# Nanobody mutations at the surface of a Silvimonas MliC protein

The target was a Silvimonas protein of the MliC family, a group known as bacterial lysozyme inhibitors.

Target sequence: MLHLAQKALVTGLLALPALAWATPEQINGRYECANGQAFTVQSNAEMSHVRIRYAYRILDLAQTPVASGAAWGDGEWLWHSKGADSFLEHDGNMIAFECHKVAD

Starting nanobody: QVQLVESGGGLVQAGGSLRLSCAASGFIEGILLSRWYRQAPGKEREWVAAIKVDTGNTYYADSVKGRFTISRDNAKNTVYLQMNSLKPEDTAVYYCNVIRRLSLFGSASYWGQGTQVTVSA

Predicted structure:
């Protein structure tokens, strides 16, 4: 039962769009936010974890369920990304908002 | 390429007002945010204010809330900083900044050359 059924199910899920697919290269980099906060993001290959360097902190965040977009958190910190916009929360408080990945 | 030119700086007595302007030219489509920063002698550049171009939402550093107002004239592609109740600690070079969308996931940050504001006691 076995691998064939599971492969078919996984293949069906992967039929959805390359155009919406995000990769580490697309999200890795420096982010600048409307309120002057800045941080860097580095994802693992599966995008299940990100490392964020913010001020003198290193945040290792795991992907967590959200209603829309994608999010990574550790229970204290949360980085939420939807489209071109993202924000960073600490203890449920948005401390950086309107964050956008910028080129050097 | 976006070119940003600040103007309106000068010397003013404490309690006075100045209005800074930042004119944007070049490839100005896709600007998401317009921001003001300042840098005092011997200090790091610090964020002052931002305006979100599509909604008009504004944001301010605590040190300037209630005294400074950021605004944008979309027809002129110009951002303003109205600075009231100026204090000597507001003395700095003021820089205009924009964040412009380049692609679905990428943006670029552009800076002006700055304009000097000096507030005398």
């Amino acid at each position: 039962m076995l691998h064939l059924a599971q492969k078919a199910l996984v293949t069906g899920l992967l039929a959805l769009p390359a155009l919406a697919w995000a990769t580490p290269e697309q999200i890795n980099g420096r982010y600048e936010c409307a309120n002057g906060q800045a941080f860097t993001v580095q994802s693992n290959a599966e995008m299940s974890h990100v490392r964020i360097r913010y001020a003198y902190r290193i945040l290792d965040l795991a992907q967590t369920p959200v209603a829309s977009g994608a999010a990574w958190g550790d229970g204290e910190w949360l980085w939420h990304s939807k489209g071109a916009d993202s924000f960073l929360e600490h203890d449920g408080n948005m401390i950086a908002f309107e964050c956008h990945k910028v080129a050097d | 390429q976006v070119q940003l030119v600040e103007s309106g700086g000068g010397l003013v007595q404490a309690g006075g007002s100045l209005r800074l302007s930042c004119a944007a030219s070049g490839f100005i489509e896709g600007i998401l945010l317009s921001r003001w920063y300042r840098q005092a002698p011997g200090k790091e550049r610090e964020w002052v204010a931002a305006i979100k171009v599509d909604t008009g939402n504004t944001y301010y550093a605590d040190s300037v809330k209630g005294r400074f107002t950021i605004s944008r004239d979309n027809a002129k592609n110009t951002v303003y900083l109205q600075m009231n109740s100026l204090k000597p600690e507001d003395t700095a070079v003021y820089y205009c900044n924009v964040i412009r969308r380049l692609s679905l996931f990428g943006s670029a940050s552009y800076w002006g050359q700055g304009t000097q504001v000096t507030v005398s006691a």

The site centered on target residues Glu32 to Gly36 and Phe97 to Ala103, both mixtures of strand and loop, with Ala22, Gln26 and Ala84 nearby. Numbering is sequential along each chain rather than by antibody convention.

All structures and outcomes here are predictions from modeled interfaces, not measurements. Each mutant was built from and compared with the best design so far, called the template.

## L33K + A108S

L33K + A108S was predicted to destabilize the complex severely. In the template, CDR1 Leu33 rested against target Ala34, while CDR3 Ala108 only grazed target Val102 and Ala103. The mutant could not be placed reliably. Lysine may have suited the nonpolar contact poorly, but the mutations were not separated.

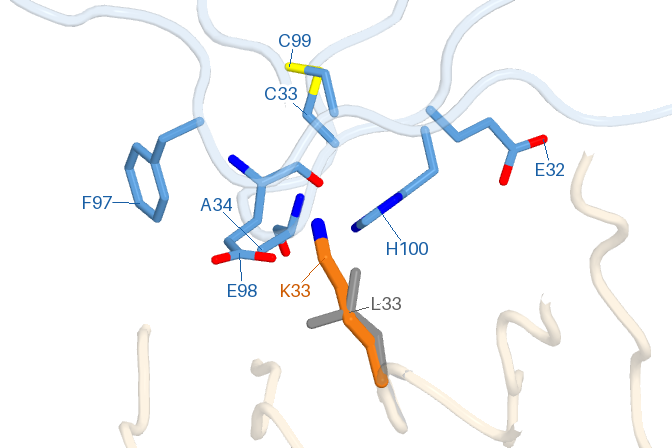
L33K overlaid on the template's pose near target Ala34 and Glu98, with the old side chain gray, the new one orange and target residues blue. Dashes in these pictures mark polar contacts in a single prediction; the description keeps to bonds found in a majority of the models.

## R35I + Y59F

Predicted binding was far weaker with R35I + Y59F, and the binding geometry became uncertain. CDR1 Arg35 had formed a salt bridge with target Glu32 and a hydrogen bond to the backbone of target Cys33, neither possible for an isoleucine side chain. Phenylalanine kept the ring with which CDR2 Tyr59 met target Ala34 and Phe97, making R35I the likelier cause.

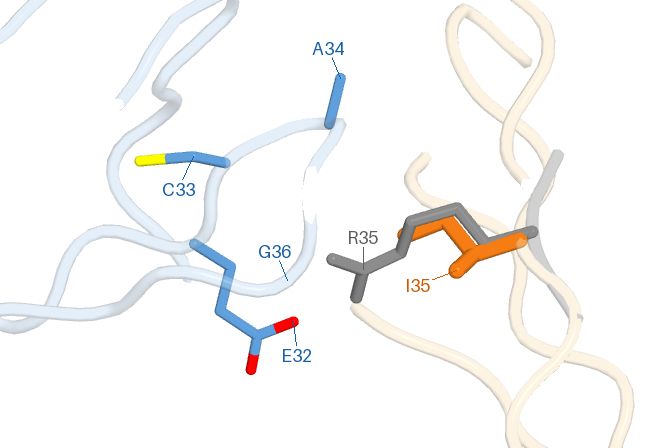
R35I overlaid on the template's pose beside target Glu32, Cys33 and Ala34.

## L32T + S107E

The calculation strongly disfavored L32T + S107E, finding no dependable arrangement. CDR1 Leu32 had lain against target His100, which the shorter threonine might not reach. CDR3 Ser107 had made backbone-to-backbone hydrogen bonds with target Lys101 and Ala103. Glutamate could make these in principle, so any harm from it was harder to explain.

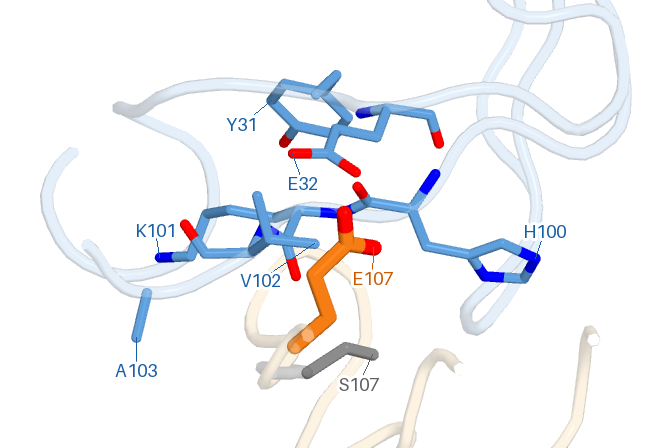
S107E overlaid on the template's pose near target Lys101, Val102 and Ala103.

## L33R

L33R alone was predicted to destabilize the complex greatly, leaving its geometry unresolved. As with lysine, a long, charged side chain replaced the leucine touching target Ala34. The space there probably favored a compact nonpolar group, despite the acidic target residues nearby.

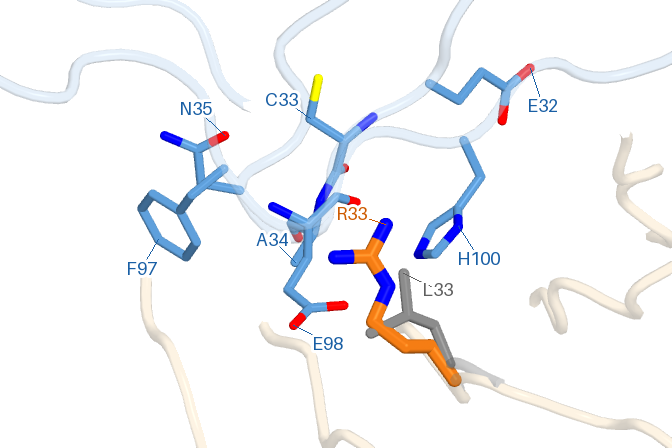
L33R overlaid on the template's pose among target Glu32, Ala34 and Glu98.

## I99P + L104R

With I99P + L104R, predicted binding fell sharply and no trustworthy complex emerged. Binder Ile99 had contacted target Glu32 and His100, whereas Leu104 only brushed target Ala84. Proline could have spoiled the fit at the base of CDR3, although the arginine may also have contributed.

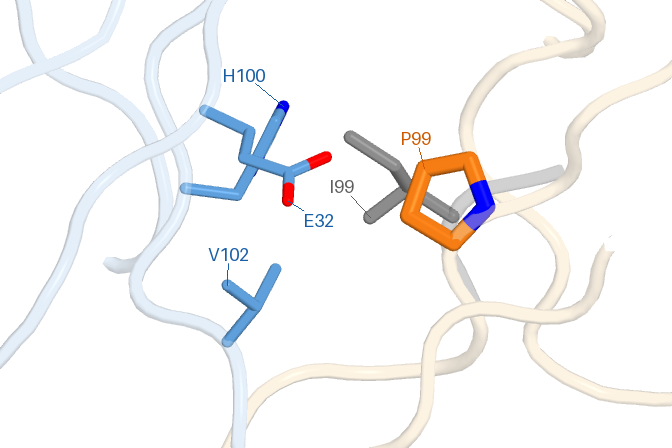
I99P overlaid on the template's pose beside target Glu32 and His100.

## L32S + F105L

L32S + F105L was heavily disfavored by the calculation, and its placement was doubtful. Binder Leu32 had met target His100, and CDR3 Phe105 had met target Ala22 and Gln26. Both replacements were smaller, so lost nonpolar surface at either position was a plausible cause.

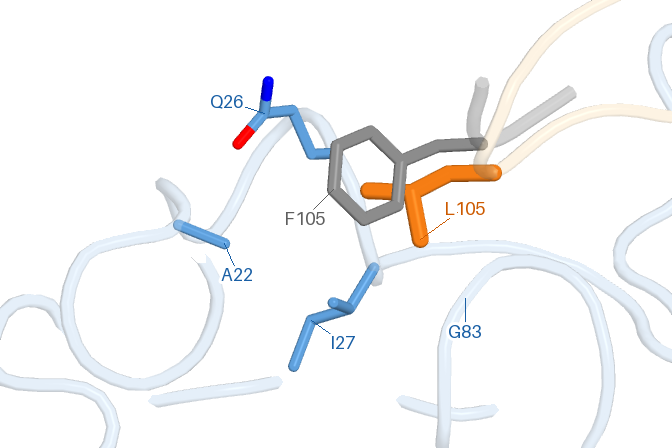
F105L near target Ala22 and Gln26.

## Y59S + S107F

Much weaker binding was predicted for Y59S + S107F, with no reliable docking. Serine removed the binder ring that had covered target Ala34 and Phe97. Phenylalanine added bulk where the binder's backbone paired with target Lys101 and Ala103. Either could have been responsible.

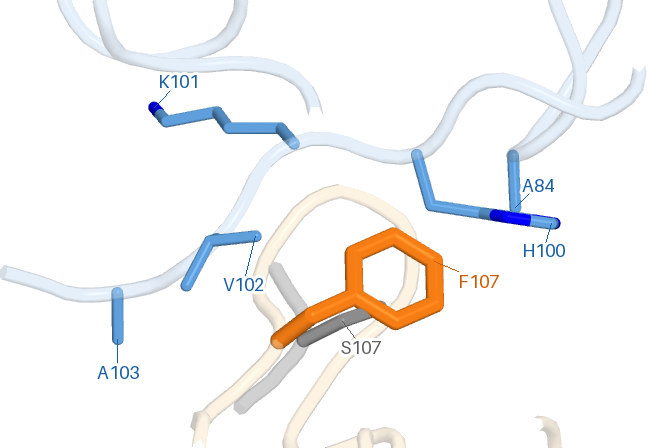
S107F near target His100, Lys101 and Ala103.

## L33R + S107R

L33R + S107R was predicted to be strongly destabilizing and gave no settled binding mode. Losing the leucine against target Ala34 had already produced that result in L33R alone. The mutant therefore revealed little about arginine beside target Lys101 and Ala103, except that it brought no rescue.

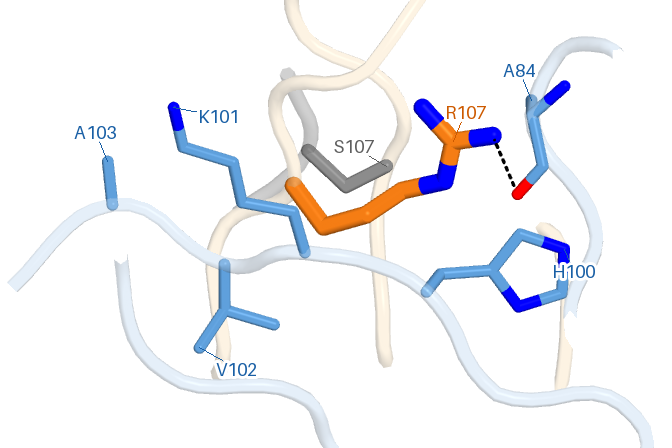
S107R near target Lys101, Val102 and Ala103.

## K52Y + I99D

The calculation disfavored K52Y + I99D by a wide margin and could not position it with confidence. Tyrosine removed the charge behind CDR2 Lys52's salt bridge to target Glu98. Aspartate replaced the nonpolar Ile99 with a negative charge next to target Glu32, where repulsion was plausible. Their shares remained unknown.

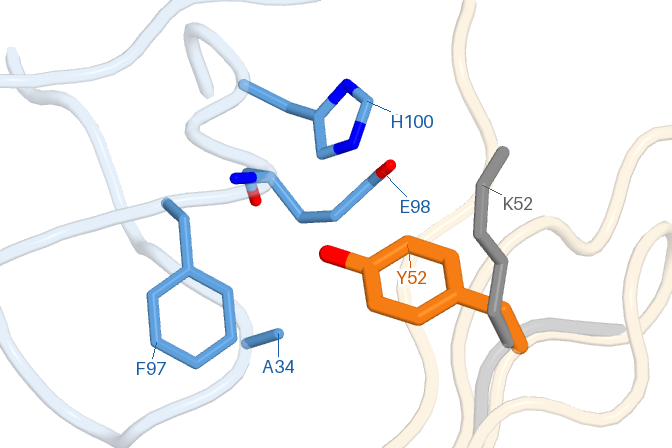
K52Y overlaid on the template's pose near target Phe97 and Glu98.

## R35N

Predicted binding was far weaker for R35N, whose orientation on the target was unclear. Asparagine is polar but lacks the charge and reach with which Arg35 engaged target Glu32, Cys33 and Ala34. This single mutation showed that the modeled complex depended on the arginine.

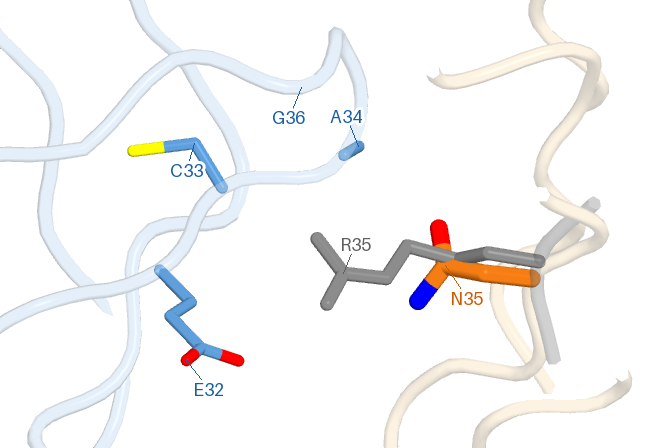
R35N beside target Glu32, Cys33 and Ala34.

## R35Q + I99L

R35Q + I99L was predicted to destabilize the complex markedly, yielding no credible geometry. Glutamine, though longer than asparagine, still could not form a salt bridge with target Glu32. Leucine simultaneously reshaped the contact with target Glu32 and His100, so neither mutation could be singled out.

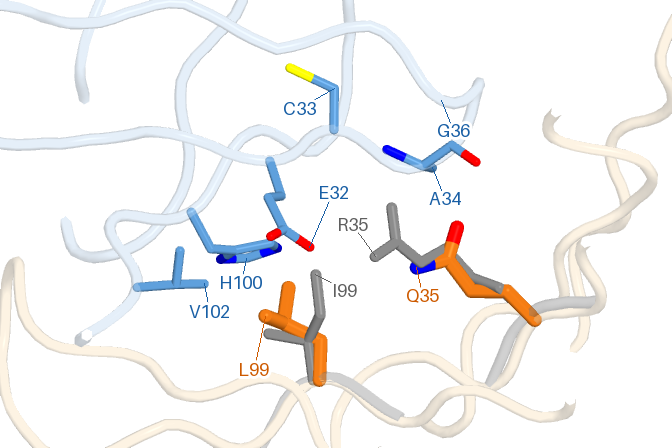
R35Q + I99L overlaid on the template's pose near target Glu32, Cys33 and His100.

## S109L

The calculation favored S109L. CDR3 Ser109 had hydrogen-bonded to target Glu32 and touched target Val102. Leucine gave up the hydrogen bond but lay against both residues. Burying more nonpolar surface probably outweighed the loss, since binder Arg35 still supplied a charged partner for the glutamate. This mutant became the template.

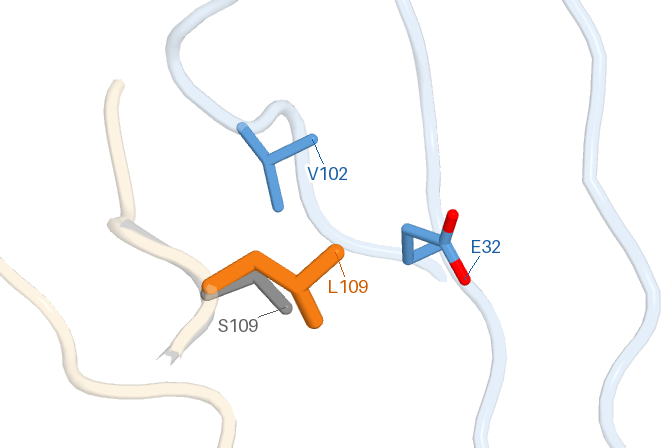
S109L beside target Glu32 and Val102.

## I99L + L109S

Predicted binding dropped steeply with I99L + L109S, and the placement became unreliable. Restoring Ser109 surrendered leucine's contacts with target Glu32 and Val102, but also left I99L as the only difference from the starting nanobody, which had a defined binding mode. Isoleucine's particular shape thus appeared important against target Glu32 and His100. The template was retained.

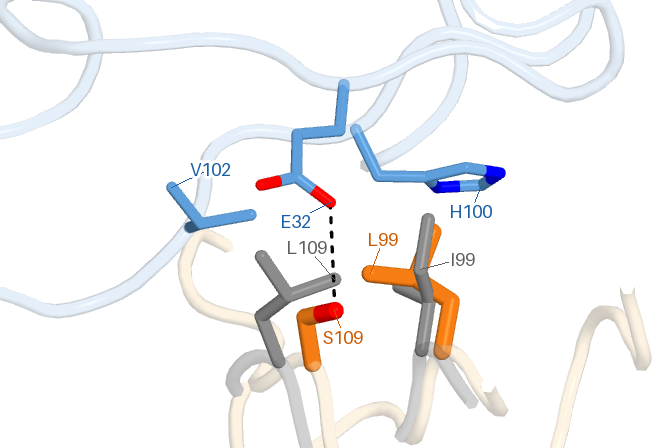
I99L + L109S near target Glu32, His100 and Val102.

## L104G + L109I

L104G + L109I was predicted to destabilize the complex. Binder Ile109 still met target Glu32 and Val102, while Gly104 lost leucine's faint contact with target Gly83 and Ala84. These small differences did not clearly explain the result; a more flexible CDR3 or a poorer isoleucine fit were both possible.

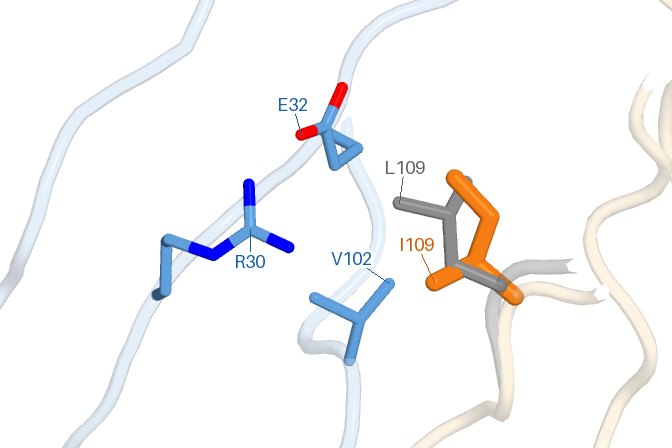
L109I beside target Arg30, Glu32 and Val102.

## L104A + G106E

Predicted binding was stronger with L104A + G106E. Binder Ala104 kept the light touch on target Gly83 and Ala84. Where Gly106 had only skimmed target Lys101, Glu106 settled against it and target Ala103, although binder Arg101 lost contact with target Ala84. The added surface, and perhaps attraction to the lysine, may have helped, but G106E was not tested alone. Both mutations entered the template.

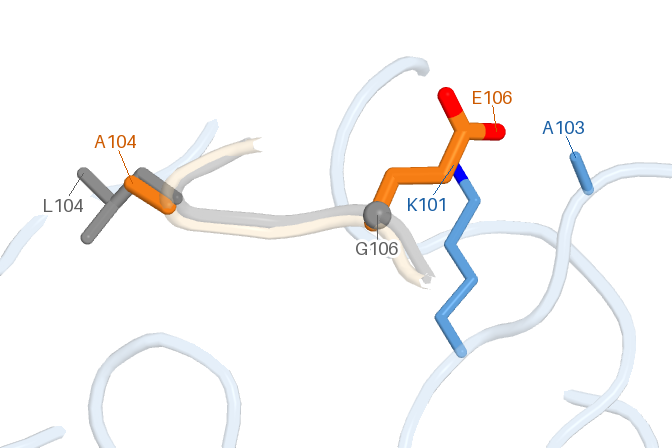
L104A + G106E, with target Lys101 and Ala103.

## L33W

The calculation strongly disfavored L33W. Tryptophan kept the contact with target Ala34 and added packing and a hydrogen bond to target Glu98, while binder Arg101 regained target Ala84. However, binder Trp47, Ala50 and Tyr59 all lost their packing against target Ala34. The large ring apparently pried this cluster away, consistent with lysine and arginine also overfilling the position.

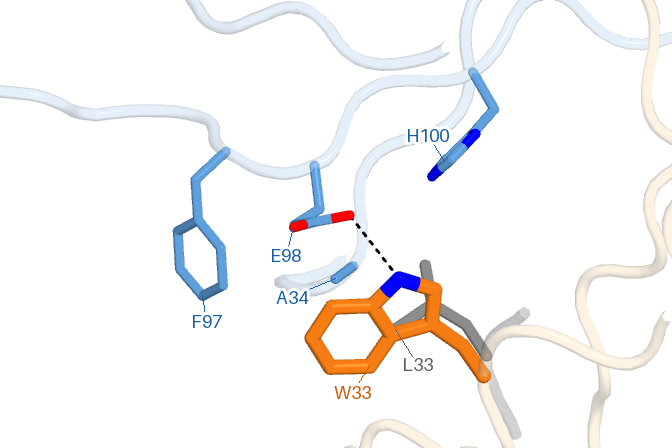
L33W among target Ala34, Phe97, Glu98 and His100.

## K52N + A108R

K52N + A108R was predicted to stabilize the complex. Binder Asn52 replaced the salt bridge to target Glu98 with a hydrogen bond and stayed in close contact. Binder Leu33 and Tyr59 now also reached that glutamate, the tyrosine through a hydrogen bond as well as packing. Arg108 merely grazed target Ala103, where alanine had made no steady contact. The shorter Asn52 may have let its neighbors close in, though its effect was not isolated. Both mutations were kept.

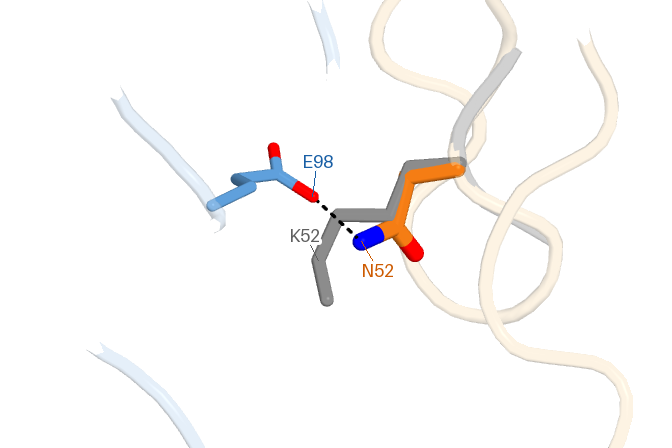
K52N beside target Glu98.

## The resulting nanobody

The best design carried K52N + L104A + G106E + A108R + S109L. It had a confidently modeled interface and far stronger predicted binding than the starting nanobody.

Final sequence: QVQLVESGGGLVQAGGSLRLSCAASGFIEGILLSRWYRQAPGKEREWVAAINVDTGNTYYADSVKGRFTISRDNAKNTVYLQMNSLKPEDTAVYYCNVIRRLSAFESRLYWGQGTQVTVSA

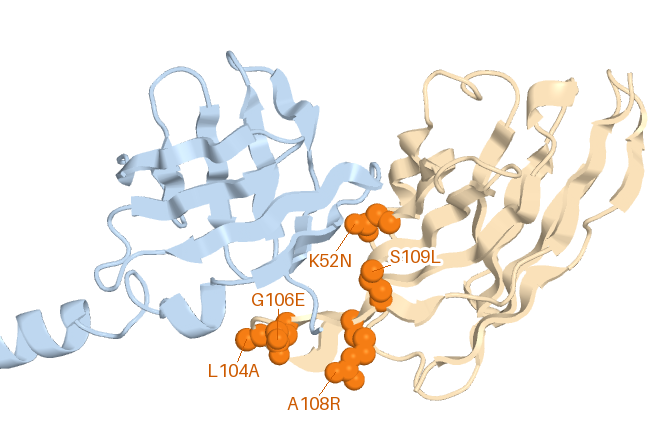
The final complex, with the target pale blue, the binder pale orange and side chains that differ from the start as orange spheres.

## What the target wants from a binder

The predictions favored a close fit around target Ala34, supplied by binder Leu33, Ala50, Tyr59 and framework Trp47. Position 33 needed a moderately sized nonpolar side chain. Target Glu32 called for the long, positive Arg35, flanked by Ile99 toward target His100 and Leu109 toward target Val102.

Target Glu98 accepted neutral hydrogen bonds from Asn52 and Tyr59 in place of a salt bridge. Along target Lys101 and Ala103, the favored design kept the backbone pairing of Ser107 and added Glu106. Binder Leu32, Phe105 and Ser107 were changed only in disfavored pairs, so their individual requirements remained uncertain.

The calculations argued against large or positively charged residues at binder position 33, neutral replacements for Arg35, and even a conservative substitution of Ile99.